Designing a minibinder for an ACT domain-containing protein

The binder covers a mostly helical surface on its target, an ACT domain-containing protein from Opitutae. A phenylalanine, a proline and an alanine offer nonpolar contact there, among polar and charged neighbours. All structures and effects on binding described here come from calculation rather than experiment.

Target sequence: MPLVIQLLPGEFAIARLPADAAIPDWARSTVFSATTRTTDELSILCPAVQIPPAVKHEAGWRLFKLRGPFNFTETGILSSVLDPLAFSRISILAHSTFDTDYVLVKQAQVEDAVRTLRNAEHTVERLT

Starting minibinder, 64 residues: RNESYKRPQDMTVEEFLRYMDRRFEAEVERLRGTPNAEENIAEARRYYAGMIAIRLEADRRAAQ

Structure prediction before any mutation:
Amino acid sequence: MPLVIQLLPGEFAIARLPADAAIPDWARSTVFSATTRTTDELSILCPAVQIPPAVKHEAGWRLFKLRGPFNFTETGILSSVLDPLAFSRISILAHSTFDTDYVLVKQAQVEDAVRTLRNAEHTVERLT
Amino acid sequence: RNESYKRPQDMTVEEFLRYMDRRFEAEVERLRGTPNAEENIAEARRYYAGMIAIRLEADRRAAQ
Repeated sequence: MPLVIQLLPGEFAIARLPADAAIPDWARSTVFSATTRTTDELSILCPAVQIPPAVKHEAGWRLFKLRGPFNFTETGILSSVLDPLAFSRISILAHSTFDTDYVLVKQAQVEDAVRTLRNAEHTVERLT
Repeated sequence: RNESYKRPQDMTVEEFLRYMDRRFEAEVERLRGTPNAEENIAEARRYYAGMIAIRLEADRRAAQ
């Protein structure tokens, strides 16, 4: 199923805080942020520049947005993106929202990811 | 199936081709007897051929 996928500008990172930590002010973004709390951790995905150096994080991620919205009854949307990336040996992070899905890849693999997604017949737009 | 599951990125080319064949055969069985089955099976065949091409291209580039 062909999708329109947008590569957002900027570097993102995923940070780890203790499960009982308060959500810090630096976690906010007008572009993209996600916080997930479990019994084991508070996980924060946001622009890398916002994260204090002392916070445990993995940087160097680039963000692809699937142009939505999609109905919850539609099947195979996210997998149509993840399968070609996995088959090309590209490591990912995935995050679903109410309207759509987001996929992140490491900066070093971005060009391979764009090529792979286009070979899977998706349209990839690079936002600036 | 966790411990026996092999991720596609960890498969050899031979293992990957067999995996794609199994997925295609499963899709054909699901489509058998359904409306537009012939057309939908043809589309499934093109899809899995495309996924194979994607993996082979990725492996080719990694070998350079």

At the start, the binder's loop residue Pro8, with Phe16 and Met20 of helix 1, rests against target Phe87. On helix 2, Met51 meets target Pro84 and Phe87, Ile54 meets target Asn119 and Ala120, and Ala58 meets target Ser88. Binder Arg23 and Asp59 form salt bridges with target Asp83 and Arg89, respectively. Every substitution below is in the binder, and each trial is made on, and compared with, the best design so far.

1. What happens on changing Phe16 to Glu in helix 1 and Arg61 to Ser in helix 2? Prediction: affinity is expected to fall sharply, so the starting design stays. Phe16 lies against target Phe87, while Arg61 touches the like-charged target Arg115. The variant has no reliable bound structure. Placing a carboxylate against an aromatic face is a plausible cause, although the substitutions are not tested separately.

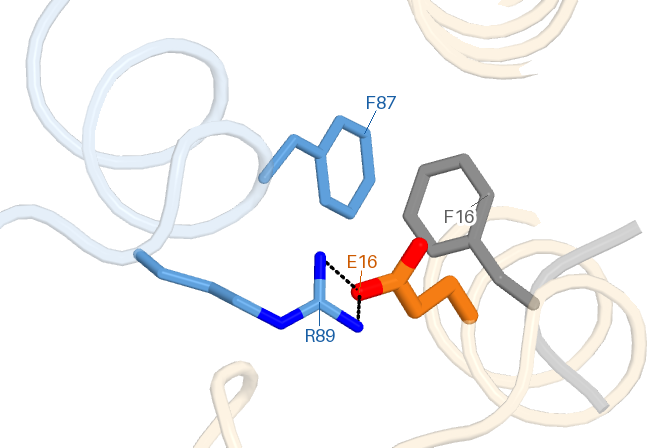
Phe16 to Glu near target Phe87 and Arg89, with the old side chain gray, the new one orange and target residues blue. Dashes in these pictures mark polar contacts in a single prediction; some don't hold up in repeat predictions, and the text doesn't count them.

2. How does helix 2 take Ile54 to Pro and Arg55 to Ile? Prediction: the calculation strongly disfavors the pair, and it is dropped. Ile54 covers target Asn119 and Ala120, and Arg55 sits close to target Arg89. Removing that like-charge pairing could help, yet the binder can no longer be placed with confidence. Proline lacks a backbone amide hydrogen and may distort the helix.

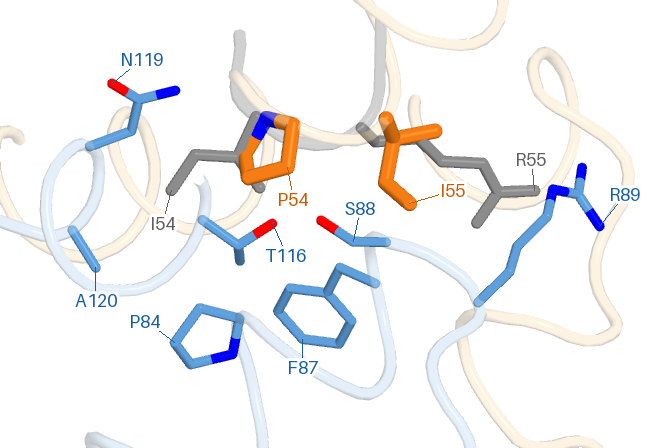
Ile54 to Pro and Arg55 to Ile, laid onto the earlier pose, near target Phe87, Arg89, Asn119 and Ala120.

3. What follows from Tyr47 to Trp and Arg55 to Trp, both in helix 2? Prediction: the variant scores above the start, and both substitutions are carried forward. Tyr47 only grazes target Asp83, whereas Trp47 lies on target Ser80 and Pro84. Trp55 replaces the positive charge near target Arg89 with a ring against target Phe87. Binder Ile54 also reaches Phe87, while Arg61 loses its packing on target Arg115. Better nonpolar coverage probably explains the gain, but neither tryptophan can be credited alone.

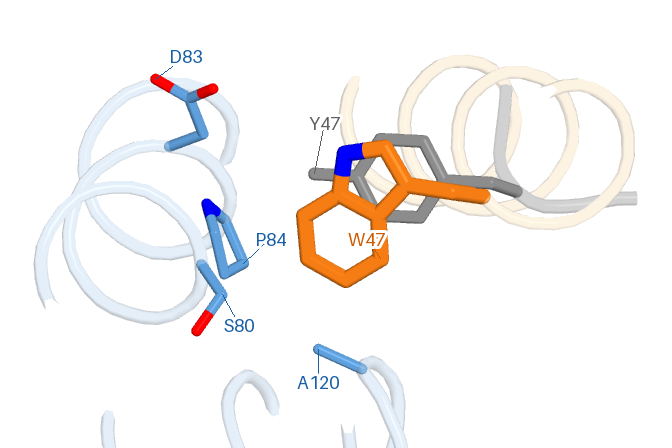
Tyr47 to Trp beside target Ser80, Asp83, Pro84 and Ala120.

4. What does Arg23 to Met do in helix 1? Prediction: it is expected to impair binding severely, and Arg23 stays. Arginine forms a salt bridge with target Asp83, which methionine, though also long and flexible, cannot make. No dependable complex emerges. Since this is the only substitution, the charge pair appears to be an important anchor.

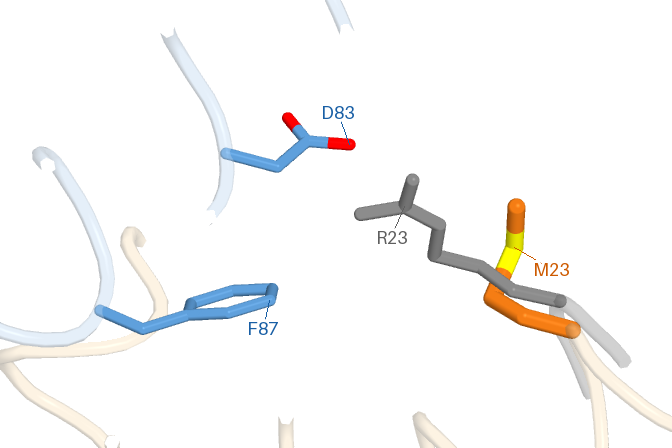
Arg23 to Met beside target Asp83 and Phe87.

5. How does the binder's loop respond to Pro8 to Leu and Gln9 to Trp? Prediction: computed affinity falls, and neither is kept. Position 8 still touches target Phe87, and position 9 still touches target Arg89. Elsewhere, binder Arg23 loses its bridge to target Asp83, and Trp47 moves from target Ser80 and Pro84 onto Asp83. The larger loop residues may shift how the whole binder sits.

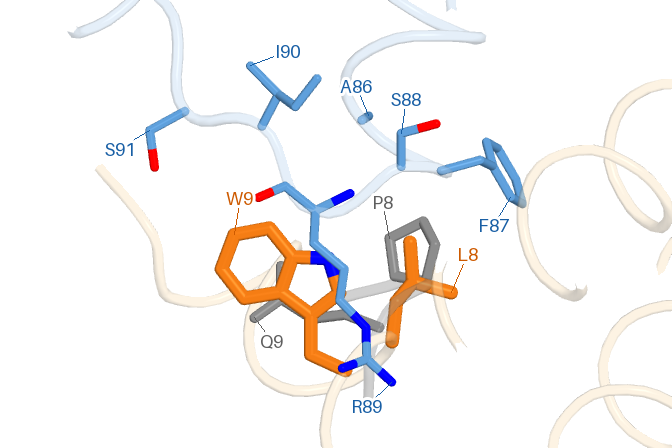
Pro8 to Leu and Gln9 to Trp along the target stretch from Ala86 through Ser91.

6. What comes of Ala58 to Phe and Asp59 to Glu, late in helix 2? Prediction: the variant scores far below the best design so far and is discarded. Ala58 fits against target Ser88, and Asp59 pairs with target Arg89; the variant's placement is uncertain. Glutamate preserves the charge, so the likelier problem is a ring crowding the space of a methyl group.

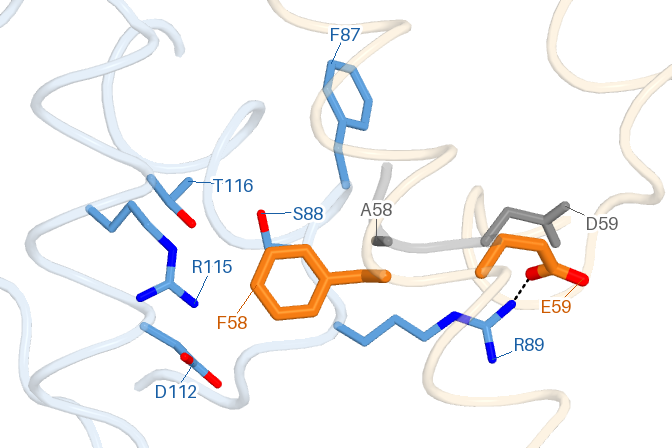
Ala58 to Phe and Asp59 to Glu near target Ser88, Arg89, Asp112 and Arg115.

7. What is the effect of Gly50 to Asn in helix 2? Prediction: modelled affinity rises, and Asn50 is carried forward. Glycine makes no lasting contact with the target, while asparagine hydrogen-bonds to the backbone of target Asn119. The gain belongs to this substitution, probably because a neutral amide reaches a polar partner without displacing other contacts.

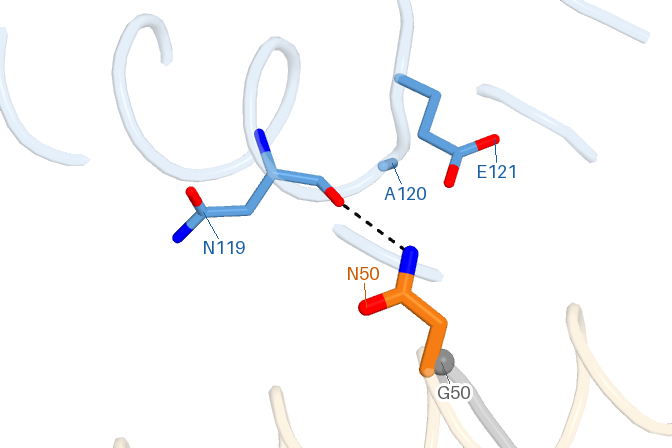
Gly50 to Asn beside target Asn119, Ala120 and Glu121.

8. How do Trp47 to Tyr and Ala58 to Tyr fare in helix 2? Prediction: they are heavily disfavored by the calculation and left behind. Trp47 now spans target Ser80, Pro84 and Ala120, and Ala58 adjoins target Ser88. The variant yields no trustworthy arrangement. Because the starting design accommodates Tyr47, suspicion falls on another bulky ring at position 58.

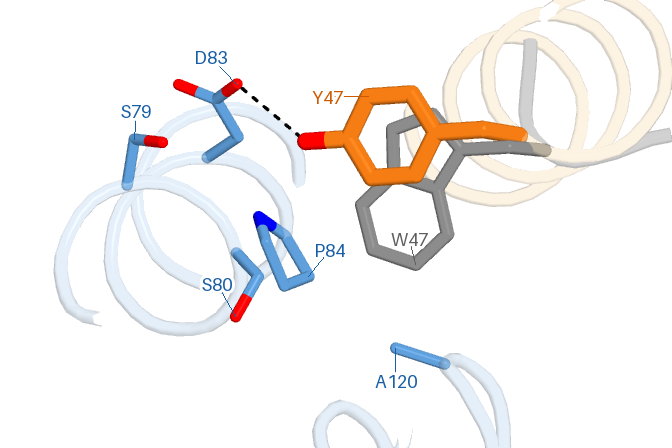
Trp47 to Tyr near target Ser80, Asp83, Pro84 and Ala120.

9. What if Arg23 to Ser in helix 1 accompanies Met51 to Ala in helix 2? Prediction: computed affinity falls steeply, so both original residues remain. Arg23 bridges to target Asp83, and Met51 lies across target Pro84, Phe87 and Ala120. The variant has no clear position on the target. Its short side chains presumably reach neither site, but since replacing Arg23 is already costly in trial 4, the share due to Met51 is unknown.

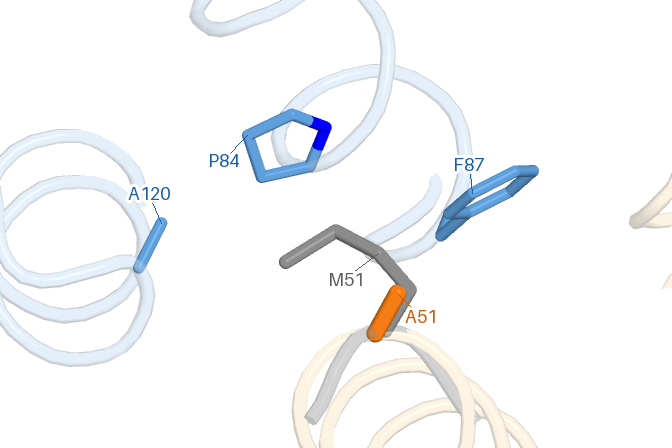
Met51 to Ala, laid onto the earlier pose, near target Pro84, Phe87 and Ala120.

10. Where do Asn50 to Glu and Arg61 to Asn, both in helix 2, lead? Prediction: the pair is expected to impair binding greatly and is rejected. Asn50 bonds to the backbone of target Asn119, and Arg61 lies near target Arg115. No convincing complex remains to inspect, but glutamate lacks the amide's hydrogen-bond donor and might be repelled by target Glu121.

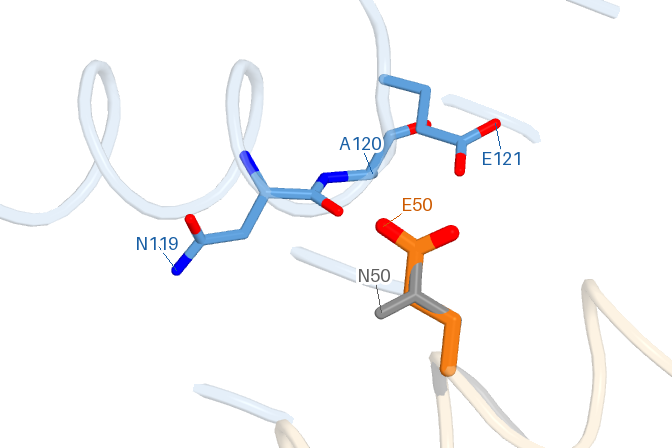
Asn50 to Glu, laid onto the earlier pose, near target Asn119, Ala120 and Glu121.

11. What results from Tyr19 to Asn in helix 1 and Ile54 to Val in helix 2? Prediction: the variant scores far below the best design so far, which stands. Tyr19 merely brushes target Phe87, while Ile54 contacts target Phe87, Asn119 and Ala120. The new contacts cannot be assigned reliably. Valine's shorter reach may loosen the packing, and both replacements are relatively poor helix formers.

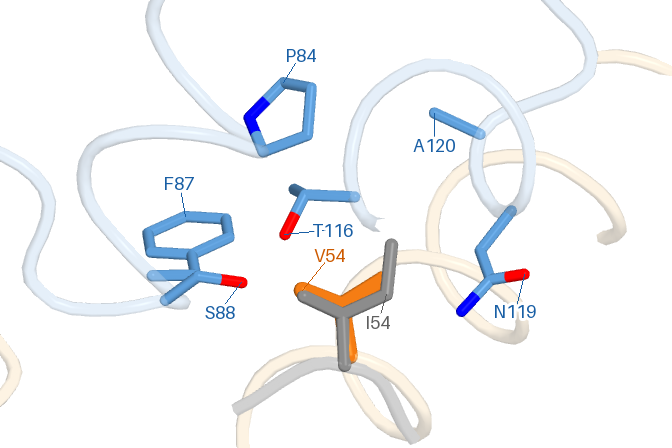
Ile54 to Val among target Pro84, Phe87, Asn119 and Ala120.

12. What about Ile54 to Met with Arg61 to Glu, along helix 2? Prediction: the calculation disfavors them, and neither is adopted. Met54 keeps target Asn119 and Ala120 but trades target Phe87 for Pro84. Glu61 removes the like charge near target Arg115 without finding a stable partner, and binder Ala58 gains contact with target Arg89. Isoleucine's particular length and branching may fit best, though Glu61 could share the blame.

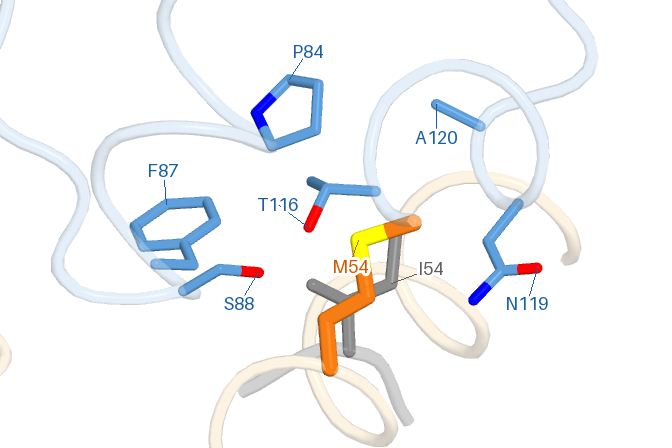
Ile54 to Met among target Pro84, Phe87, Asn119 and Ala120.

13. How does the design respond to Trp55 to Lys and Asp59 to Ser in helix 2? Prediction: modelled affinity falls a long way, and the pair is dropped. Trp55 rests on target Phe87, and Asp59 pairs with target Arg89. The variant finds no well-defined binding position. It removes a ring and restores a positive charge near Arg89 while deleting the neighbouring acid, which plausibly harms both packing and charge balance.

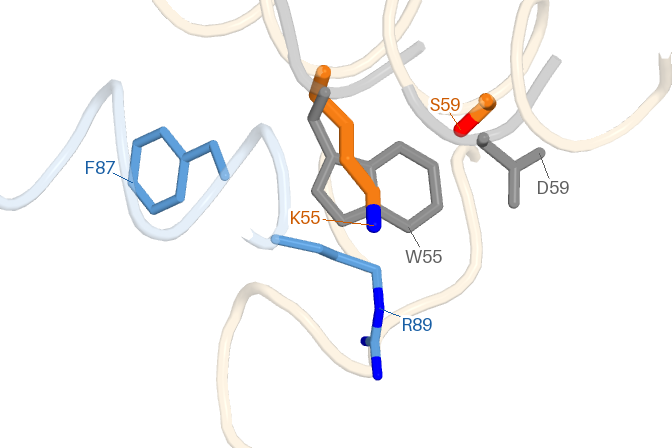
Trp55 to Lys and Asp59 to Ser beside target Phe87 and Arg89.

14. What happens when Trp47 to Tyr is paired with Asp59 to Ser? Prediction: computed affinity is essentially unchanged, and the best design so far is retained. Tyr47 gives up target Pro84 and Ala120, but touches target Ser80 and Asp83 and hydrogen-bonds to the latter. Ser59 scarcely reaches target Arg89. Binder Met51 gains Asp83, while Ile54 loses target Phe87. Gains and losses may cancel. Tolerance of this pair points toward Tyr58 in trial 8 and Lys55 in trial 13 as the main liabilities.

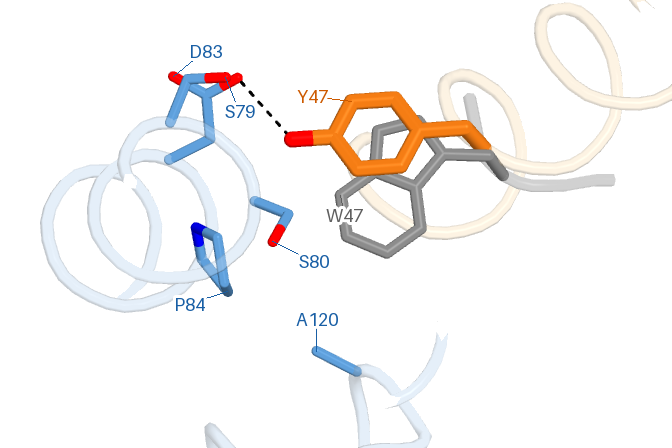
Trp47 to Tyr beside target Ser79, Ser80, Asp83 and Pro84.

15. What does Arg61 to Gln do near the end of helix 2? Prediction: it scores about level with the best design so far, so Arg61 stays. Glutamine removes the like charge near target Arg115 and makes no persistent contact. That repulsion therefore seems to cost little, which suggests that the partner substitutions matter more in trials 1, 10 and 12.

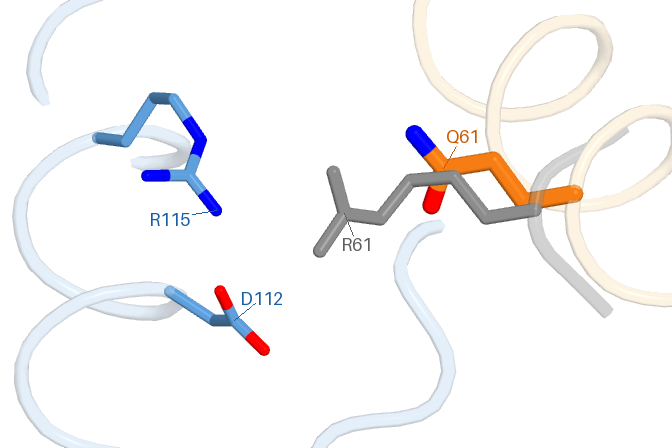
Arg61 to Gln near target Asp112 and Arg115.

16. How do Ala58 to Gly and Arg61 to Phe work out in helix 2? Prediction: they are strongly disfavored by the calculation and are not kept. Alanine's contact with target Ser88 gives way to glancing contacts with target Phe87 and Arg89. Phe61 finds no regular partner, and binder Ile54 loses Phe87. Since position 61 tolerates glutamine, glycine is the likelier cause: it removes a packing methyl group and can loosen a helix.

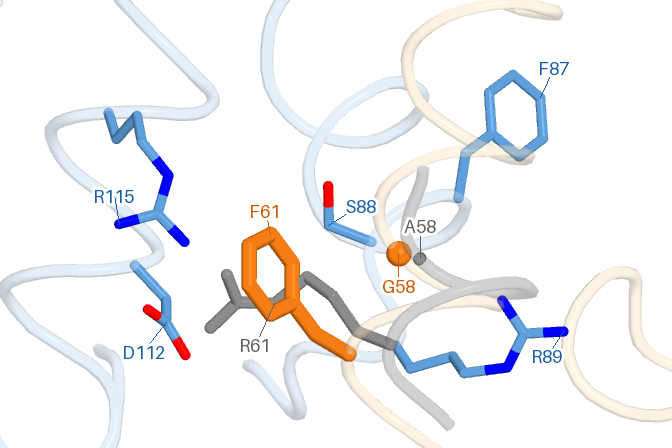
Ala58 to Gly and Arg61 to Phe near target Phe87, Ser88, Arg89 and Arg115.

17. What follows from Tyr19 to Glu in helix 1 and Asp59 to Gln in helix 2? Prediction: the pair is expected to improve binding, and both are kept. Glu19 gives up tyrosine's faint contact with target Phe87 and has no steady partner on the target. Gln59 replaces the salt bridge to target Arg89 with a hydrogen bond. Binder Asn50 switches its hydrogen bond from the backbone of target Asn119 to target Glu121. These exchanges do not clearly explain the gain, and neither substitution is isolated.

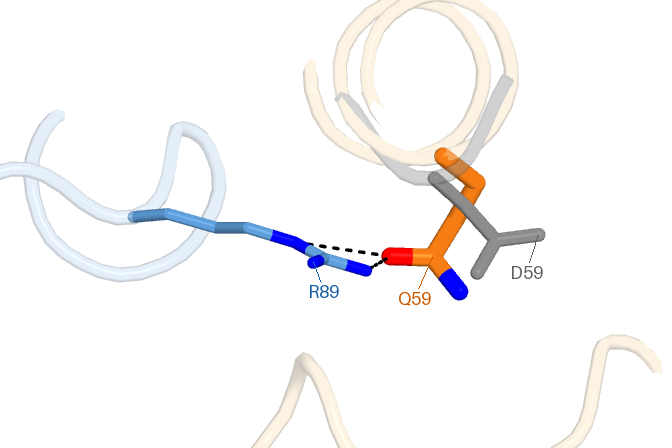
Asp59 to Gln beside target Arg89.

The best design overall comes from trial 17 and scores far above the start. It carries Tyr19 to Glu, Tyr47 to Trp, Gly50 to Asn, Arg55 to Trp and Asp59 to Gln. Its confidently modelled interface also shows salt bridges from binder Arg46 to target Glu121 and from binder Arg61 to target Asp112.

Final sequence: RNESYKRPQDMTVEEFLREMDRRFEAEVERLRGTPNAEENIAEARRWYANMIAIWLEAQRRAAQ

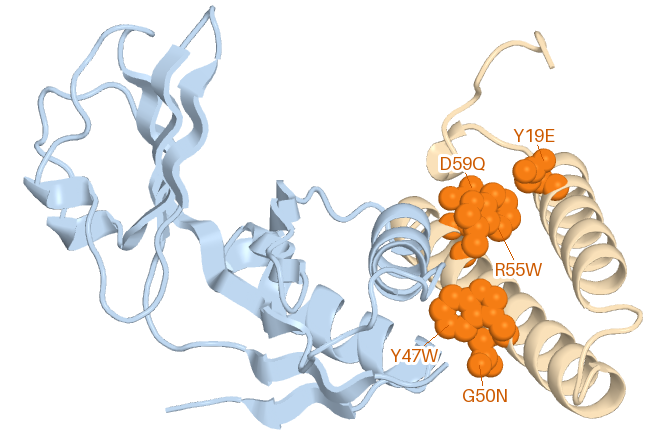
The whole final complex, with the target pale blue, the binder pale orange and side chains that differ from the start as orange spheres.

For this target, the predictions favor a nonpolar cover over Phe87, Pro84 and Ala120. Binder Pro8, Phe16, Met20, Met51, Ile54 and Trp55 gather around Phe87, and an aromatic residue at position 47 extends the cover toward target Ser80. Isoleucine appears to suit position 54 and alanine position 58, although their alternatives are all tested alongside other substitutions.

Around that cover, the predictions favor Arg23 opposite target Asp83 and a neutral hydrogen-bond donor, Asn50, near target Asn119 and Glu121. Position 59 can meet target Arg89 with an uncharged amide, and position 61 accepts arginine or glutamine. They disfavor designs that remove Arg23, put proline into helix 2, enlarge loop positions 8 and 9 together, or place an acid at 16 or 50, a positive charge at 55, or either glycine or an aromatic ring at 58.